Designing a minibinder against a tyrosine-type recombinase/integrase

A tyrosine stands on one helix of this site, offering a broad aromatic ring between a cluster of arginines and a patch of nonpolar side chains. The target is a tyrosine-type recombinase/integrase, possibly just one domain of it, and the binder is a helical protein of 64 residues.

Target sequence: MTPFTPEQAQVIRSLLTTEKKIRDLALFNVGIDTMLRASDLLTLTMTDVTDHNGDVVNEINIRQKKTNKGHLVALSPETRDSLANWILHSGKNSDDYLWTSIGNRKTRPHLTREQYANLVKQWAYLARLDPKRHSTHSMRRTKSAVIYDKTQNLAACQQLLGHKSIGSTALYLGVDQRKALDLAKRIKI

Starting binder sequence: KLEELEEVFENSTEKFKKEGLSTRELIERYDELLFEVVGVDPDDDDEVDKYTLLGYQFVGKALQ

Modelled complex:
């Protein structure tokens, strides 16, 4: 599934902003910045993304659903701003799932993988792209493809994507998690 | 399935080198092999995710 270009990502952000899609803008930004699998993205809670003061963190530490391994991801200032706006708009509390349907319910399930996939296709359509060419994996590859294009650093991409191995070999390429994260912070989508 | 994919990617790499493709064009070419030749379902995000780094590795080889 085709990643978005940086230019296409900015078009999507502009359109979501103009249409006042506050949740969608935050979800898009967090999805792009973190490169998380849908399973990890969709199950983020308020505890995952806020500090003890209730402020949005600049790095999220999670345990990946697929691998049960710790994984550290970064949020840009722009992403943190859009996320803070969604939190304020939605009235989220400390145990709430971050990504829920817009509505006035006490407990809401998180968005499903199907709902997220449909949102990605809607964003593509809004930006005059072919919805059939985009999926939740497009979100994960948008930033990692740019990082790979600019750096040729497969080991950094492995760390940022939270992969244990490359191809048919279980290679640990030895790039420090902090160094990979610092690289990702320097490349803005 | 993985060894089959690596063989298909390896066999196409010399051809792709000669075409002078960009990184993004190469990503698309290796995706086509993944979906159309190997038969990975493009809507199976978990299966597609497994091969993302392999795809980047071969993109790097084709750029050399």
């Amino acid at each position: 599934m085709t990643p978005f270009t940086p230019e296409q990502a900015q078009v999507i952000r502009s359109l979501l902003t103009t249409e006042k899609k506050i949740r969608d803008l935050a979800l898009f930004n967090v999805g792009i910045d973190t490169m998380l699998r849908a399973s990890d993205l969709l199950t983020l809670t308020m505890t995952d993304v806020t500090d003890h003061n209730g402020d949005v963190v600049n790095e999220i530490n999670i345990r990946q659903k697929k691998t049960n391994k710790g994984h550290l991801v970064a949020l840009s200032p722009e992403t943190r701003d859009s996320l803070a706006n969604w939190i304020l708009h939605s009235g989220k509390n400390s145990d709430d799932y971050l990504w829920t349907s817009i509505g006035n319910r006490k407990t809401r399930p998180h968005l499903t993988r199907e709902q997220y996939a449909n949102l990605v296709k809607q964003w593509a359509y809004l930006a005059r792209l072919d919805p059939k060419r985009h999926s939740t994996h497009s979100m994960r590859r948008t930033k990692s493809a740019v990082i790979y294009d600019k750096t040729q650093n497969l080991a950094a991409c492995q760390q940022l994507l939270g992969h244990k191995s490359i191809g048919s070999t279980a290679l640990y390429l030895g790039v420090d998690q902090r160094k990979a994260l610092d690289l990702a912070k320097r490349i803005k989508i | 399935k993985l060894e089959e994919l690596e063989e298909v990617f390896e066999n196409s790499t010399e051809k792709f080198k000669k075409e002078g493709l960009s990184t993004r064009e190469l990503i698309e070419r290796y995706d086509e092999l993944l979906f159309e030749v190997v038969g990975v379902d493009p809507d199976d995000d978990d299966e597609v995710d497994k091969y993302t780094l392999l795809g980047y590795q071969f993109v790097g080889k084709a750029l050399q």

All structures here are computed, and every change in binding is a model's assessment of a predicted interface, not a measurement.

The tyrosine is the target's Y148. At the start, the binder's third helix lays Y56 beside it and L53 against the neighbouring nonpolar patch, while acidic residues on the second and third helices meet the target's arginines. Each round makes replacements in the working design, the best binder so far, and is judged against it.

Round 1 tries D46S+D49Y, and the pair comes out ahead in the prediction. Both positions are on the third helix. D46 gives up salt bridges with target K66 and R113, leaving a serine that only grazes R37 and K66. D49 gives up bridges with target R37 and R140, while the new tyrosine hydrogen-bonds to Q158 and rests against L161 and K164. The whole binder also shifts, bringing its R24 into a salt bridge with target E7. With so much changing together, neither replacement can take the credit alone. Both enter the working design.

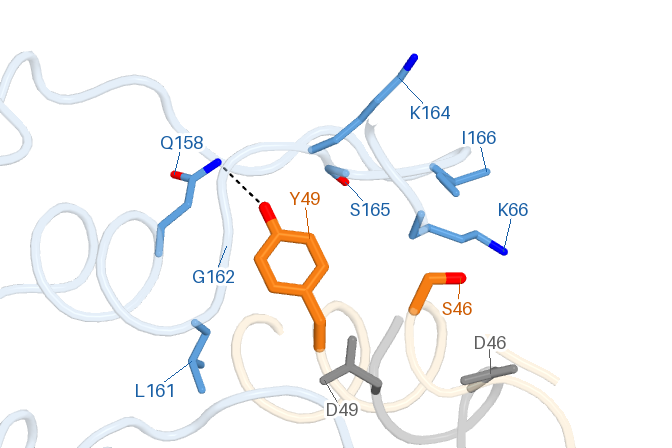
D46S+D49Y near target K66, Q158, L161 and K164, with old side chains in gray, new ones in orange and target residues in blue. Here and below, any dashes link polar atoms that lie close in one sampled model; the text follows the consensus of the predictions, so the two can differ.

In round 2, D44N is predicted to bind much more weakly. In the loop before the third helix, D44 forms a salt bridge with target K66, whereas asparagine merely brushes H137. The bridge from binder R24 to target E7 and contacts with target M1 also disappear. Since the two side chains are similar in size, the lost charge is a plausible cause. D44 stays.

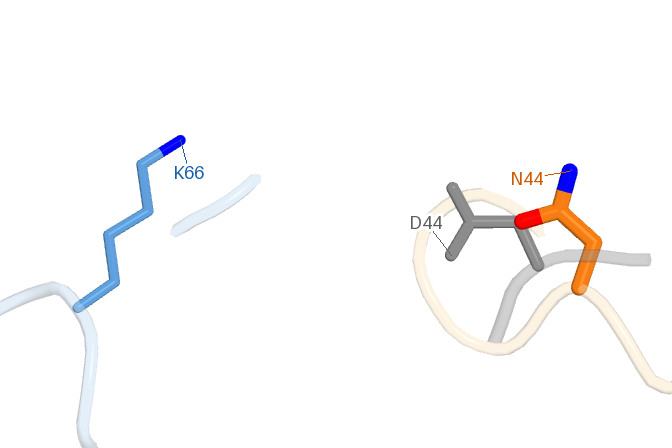
D44N shown with target K66.

Y56L, in round 3, is expected to be a far weaker binder. The tyrosine hydrogen-bonds to target S144 and the backbone of A145, and lies against Y148, L154 and C157. With leucine, the model cannot place the binder reliably. Leucine keeps the nonpolar character but lacks the ring and hydroxyl, which suggests that this pocket needs the tyrosine's shape, its hydrogen bonding or both.

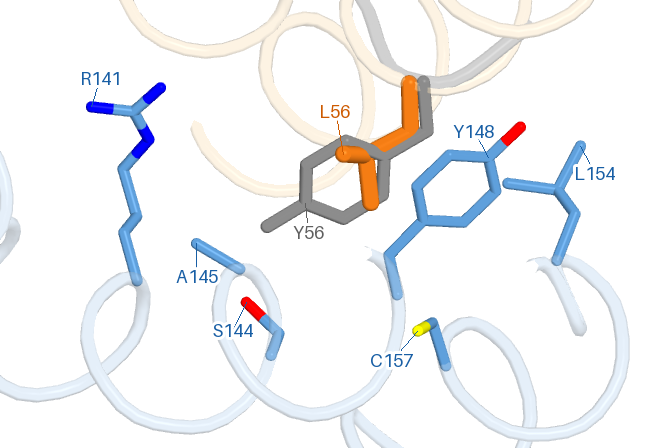
Y56L among target R141, S144, A145, Y148, L154 and C157.

Round 4 combines K50R+T52I on the third helix and falls far behind in the prediction. Position 50 only skims target I166 with either side chain. T52 hydrogen-bonds to target R141, while isoleucine can only lean against it, and binder contacts with target E7 and M1 are lost too. Removing a polar partner from an arginine is the likelier problem, though T52I is never tested alone. Neither replacement is kept.

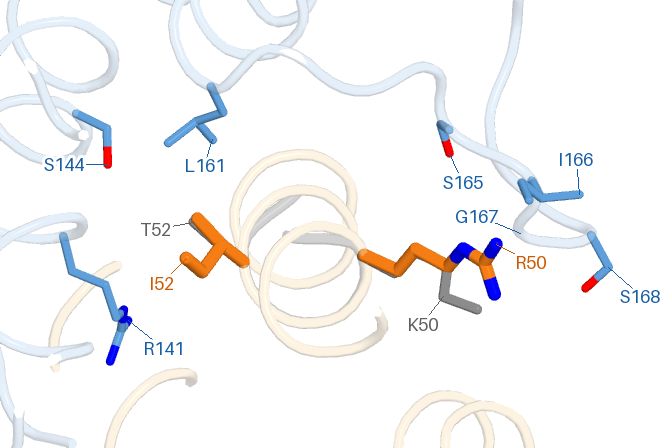
K50R+T52I with target R141, S144, L161 and I166.

With F35K in round 5, the design is less likely to bind, by the model. F35, on the second helix, lies against target R133, and an aromatic face generally suits an arginine. Lysine gains a hydrogen bond to target T2 but puts a positive charge close to R133. Repulsion and the lost ring probably outweigh the new bond, and F35 remains.

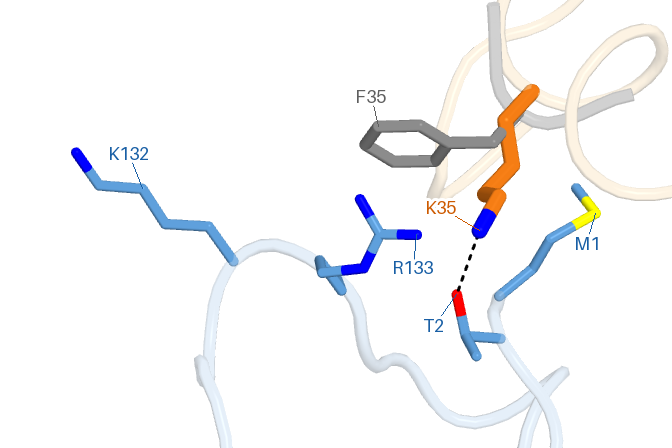
F35K beside target M1, T2, K132 and R133.

Round 6 makes L63M, and predicted binding is about the same. At the far end of the third helix, both side chains make only glancing contact with target Q152, so there seems little to gain or lose. The working design keeps leucine.

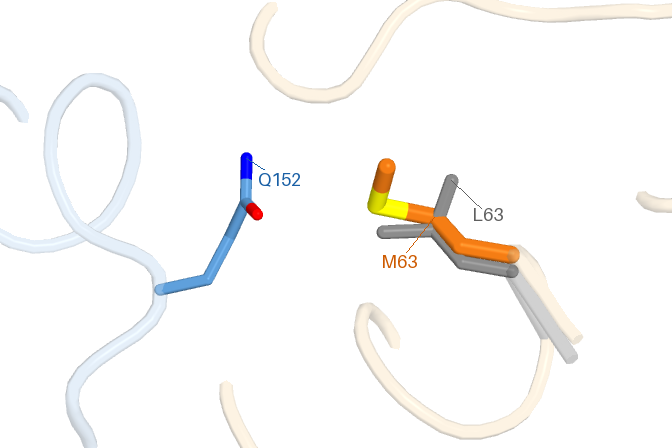
L63M next to target Q152.

The T23Y variant of round 7 is predicted to bind far more weakly. T23, on the second helix, nestles against target Y148 and D149 and hydrogen-bonds to Q152. The variant has no dependable binding position, so its contacts cannot be read. A reasonable inference is that a large ring does not fit where a small polar residue sits snugly. T23 is retained.

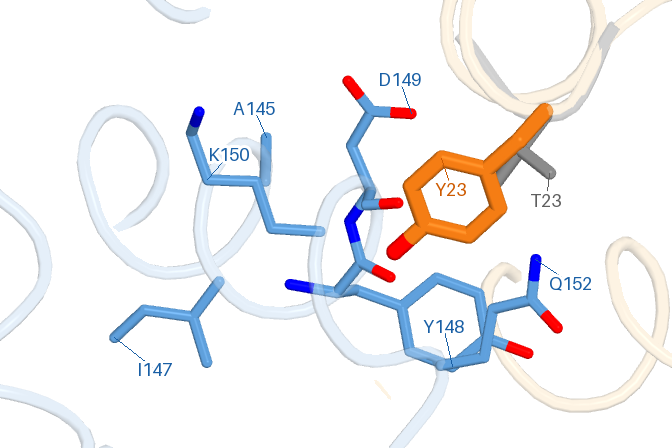
T23Y, overlaid on the earlier design's pose, with target A145, Y148, D149 and Q152.

Round 8 tests L53F, which is much less likely to bind, by the model. L53 fits among target L154, C157, Q158 and L161, and with phenylalanine the predicted arrangement of the complex becomes uncertain. Both residues are hydrophobic, so the difficulty is probably the ring's bulk and rigid shape. Leucine stays.

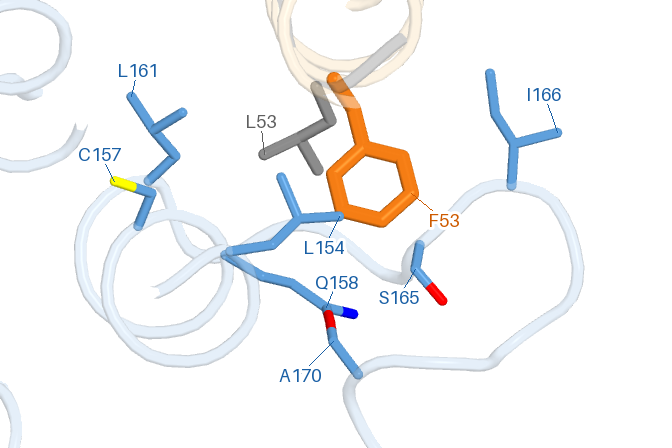
L53F against target L154, C157, Q158 and L161.

K50Y, in round 9, comes out roughly level in the prediction. The lysine's faint touch on target I166 gives way to a tyrosine with no consistent partner, and binder Y49 no longer rests on target Q158. An aromatic ring apparently adds little without a surface to lie on, and it is not adopted.

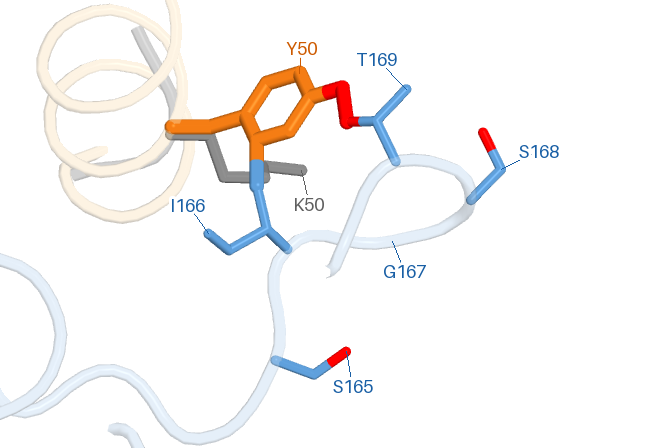
K50Y near target S165, I166, G167 and S168.

In round 10, V40N is expected to be a stronger binder. In the loop after the second helix, V40 already uses its backbone to hydrogen-bond with target M1 and S135, and it touches R133 and H134. Asparagine preserves these contacts and adds hydrogen bonds to the backbone of target M1, K132 and H134. Binder D45 also gains a bond to target H137. An amide can both donate and accept hydrogen bonds, so it probably satisfies backbone groups that valine can only cover. N40 joins the working design.

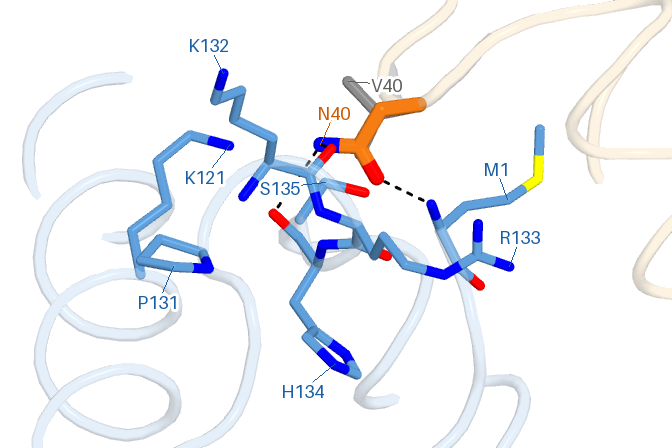
V40N with target M1, K132, R133, H134 and S135.

Round 11 pairs L34R+D43N, and the result trails far behind in the prediction. L34, on the second helix, rests on target M1, while D43 in the loop hardly reaches target R113. The model finds no convincing placement for the variant. Losing a nonpolar contact could be responsible, as could making the binder more positive against an arginine-rich surface, but the two replacements cannot be separated. Both are dropped.

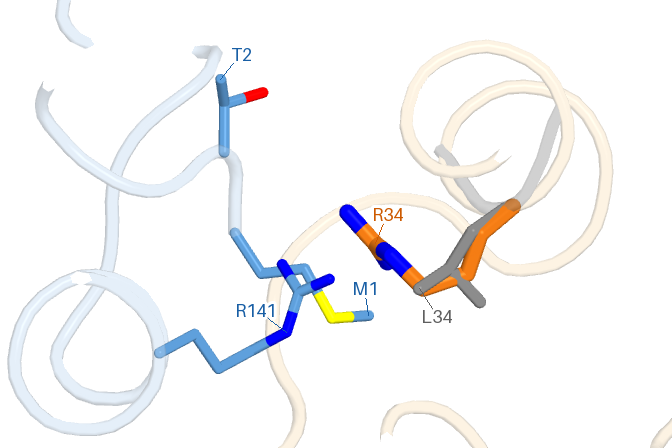
L34R, overlaid on the earlier design's pose, with target M1, T2 and R141.

K50Q leaves predicted binding essentially unchanged in round 12. Neither lysine nor glutamine holds a lasting contact with the target here. Together with K50Y, this suggests that position 50 is tolerant and contributes little. The lysine is kept.

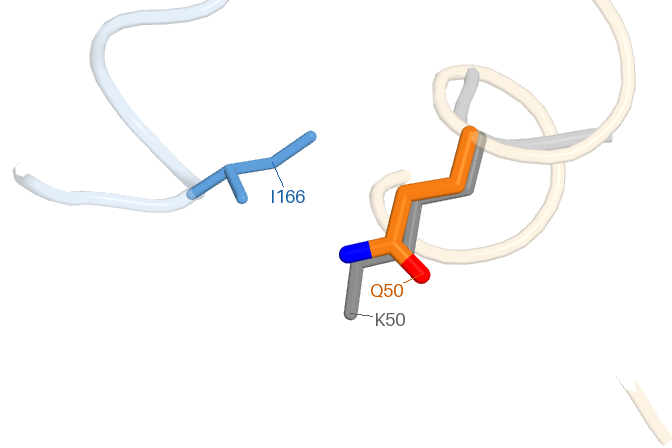
K50Q near target I166.

Round 13 introduces V59M, which is about as likely to bind as the working design, by the model. Both side chains lie against target Y148 from the third helix. Elsewhere, binder D31 gains contact with target T2, I27 moves from target Y148 to A145, and Y49 loses target Q158. These exchanges may simply cancel, and valine remains.

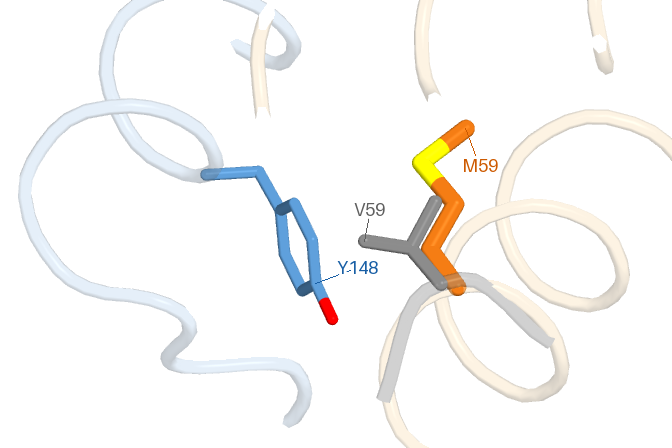
V59M against target Y148.

Y49D, in round 14, is predicted to bind more tightly. It restores the starting residue, trading the tyrosine's contacts with target Q158 and L161 for salt bridges with R37 and R140. A carboxylate suits those arginines, which probably explains the gain. Round 1 improved while losing the same bridges, but it also changed position 46 and shifted the binder, and N40 has arrived since. The tyrosine may therefore have been a passenger, or useful only in that earlier setting. D49 is carried forward.

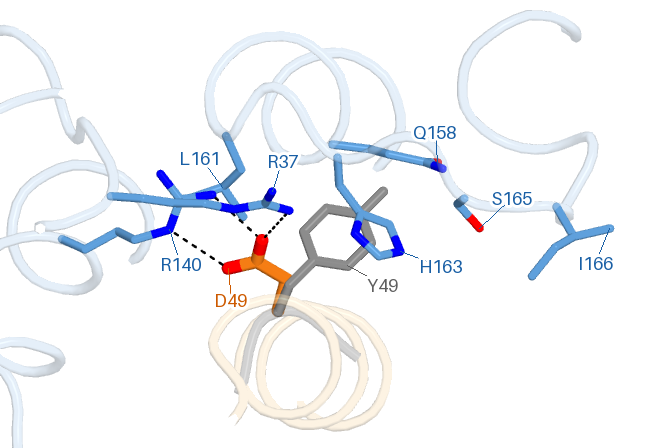
Y49D among target R37, R140, Q158, L161 and H163.

Round 15 makes S46Q, with no real change in predicted binding. Serine sits at the fringe of target R37 and H163, while the longer glutamine reaches target K66 and hydrogen-bonds to its backbone. The contacts do not explain why this brings no benefit. S46 stays.

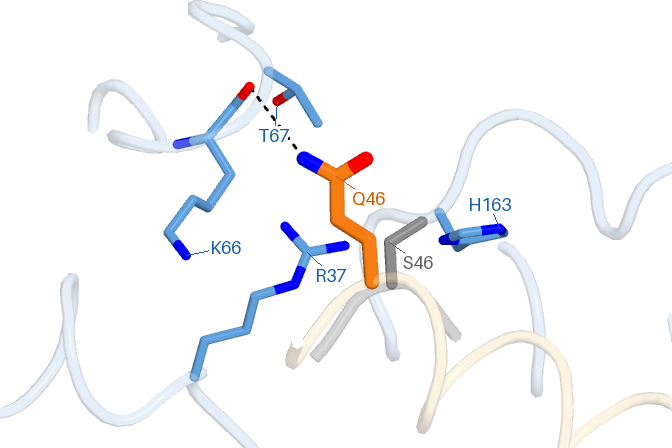
S46Q with target R37, K66, T67 and H163.

In round 16, L53V is expected to be a much weaker binder. Of the leucine's target partners, L154, C157, Q158 and L161, the shorter valine reaches only Q158. Binder Y56 also loses target L154, and T23 loses its bond to target Q152. Read alongside L53F, this suggests a close fit that valine underfills and phenylalanine crowds. The replacement is rejected.

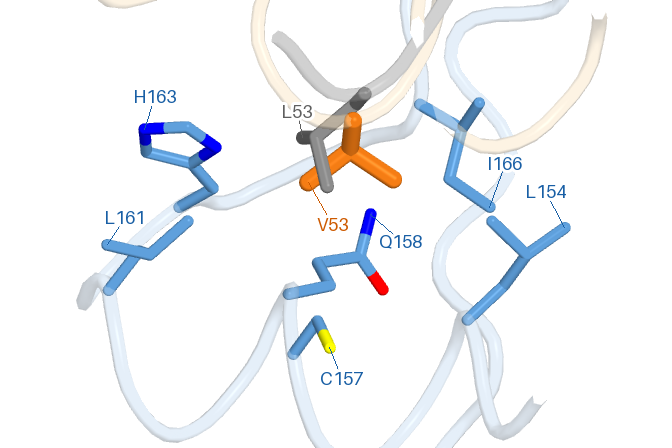
L53V facing target L154, C157, Q158 and L161.

The best design overall is the one from round 14. It differs from the start only by V40N+D46S, yet is predicted to bind much more tightly, with a confidently modelled interface.

Final binder sequence: KLEELEEVFENSTEKFKKEGLSTRELIERYDELLFEVVGNDPDDDSEVDKYTLLGYQFVGKALQ

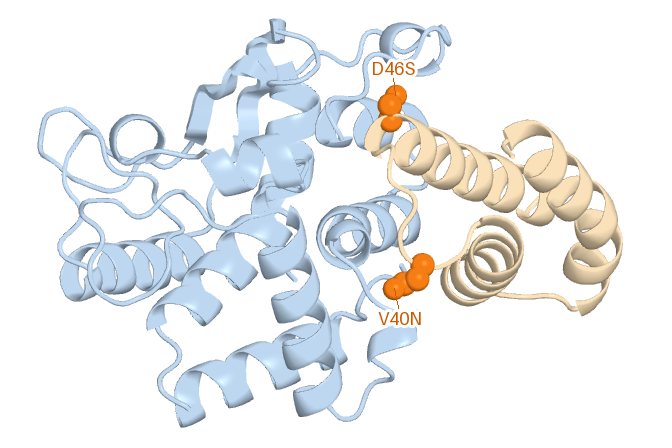
The whole final complex, with the target in pale blue, the binder in pale orange and the side chains that differ from the start as orange spheres.

For this target, the predictions favor a closely fitted core: tyrosine at binder position 56 beside target S144 and Y148, leucine at 53 against L154, C157 and L161, and a small polar threonine at 23 near Q152. Around it, they favor asparagine at 40 to bond with the target backbone, aspartate at 49 for R37 and R140, aspartate at 44, and phenylalanine at 35 against R133. Threonine at 52 and leucine at 34 look worth keeping, though each is changed only as part of a pair. Serine and glutamine do about equally well at 46, and positions 50, 59 and 63 tolerate the single replacements tried. The predictions argue against resizing the core residues, neutralizing D44, or placing a positive charge beside target R133.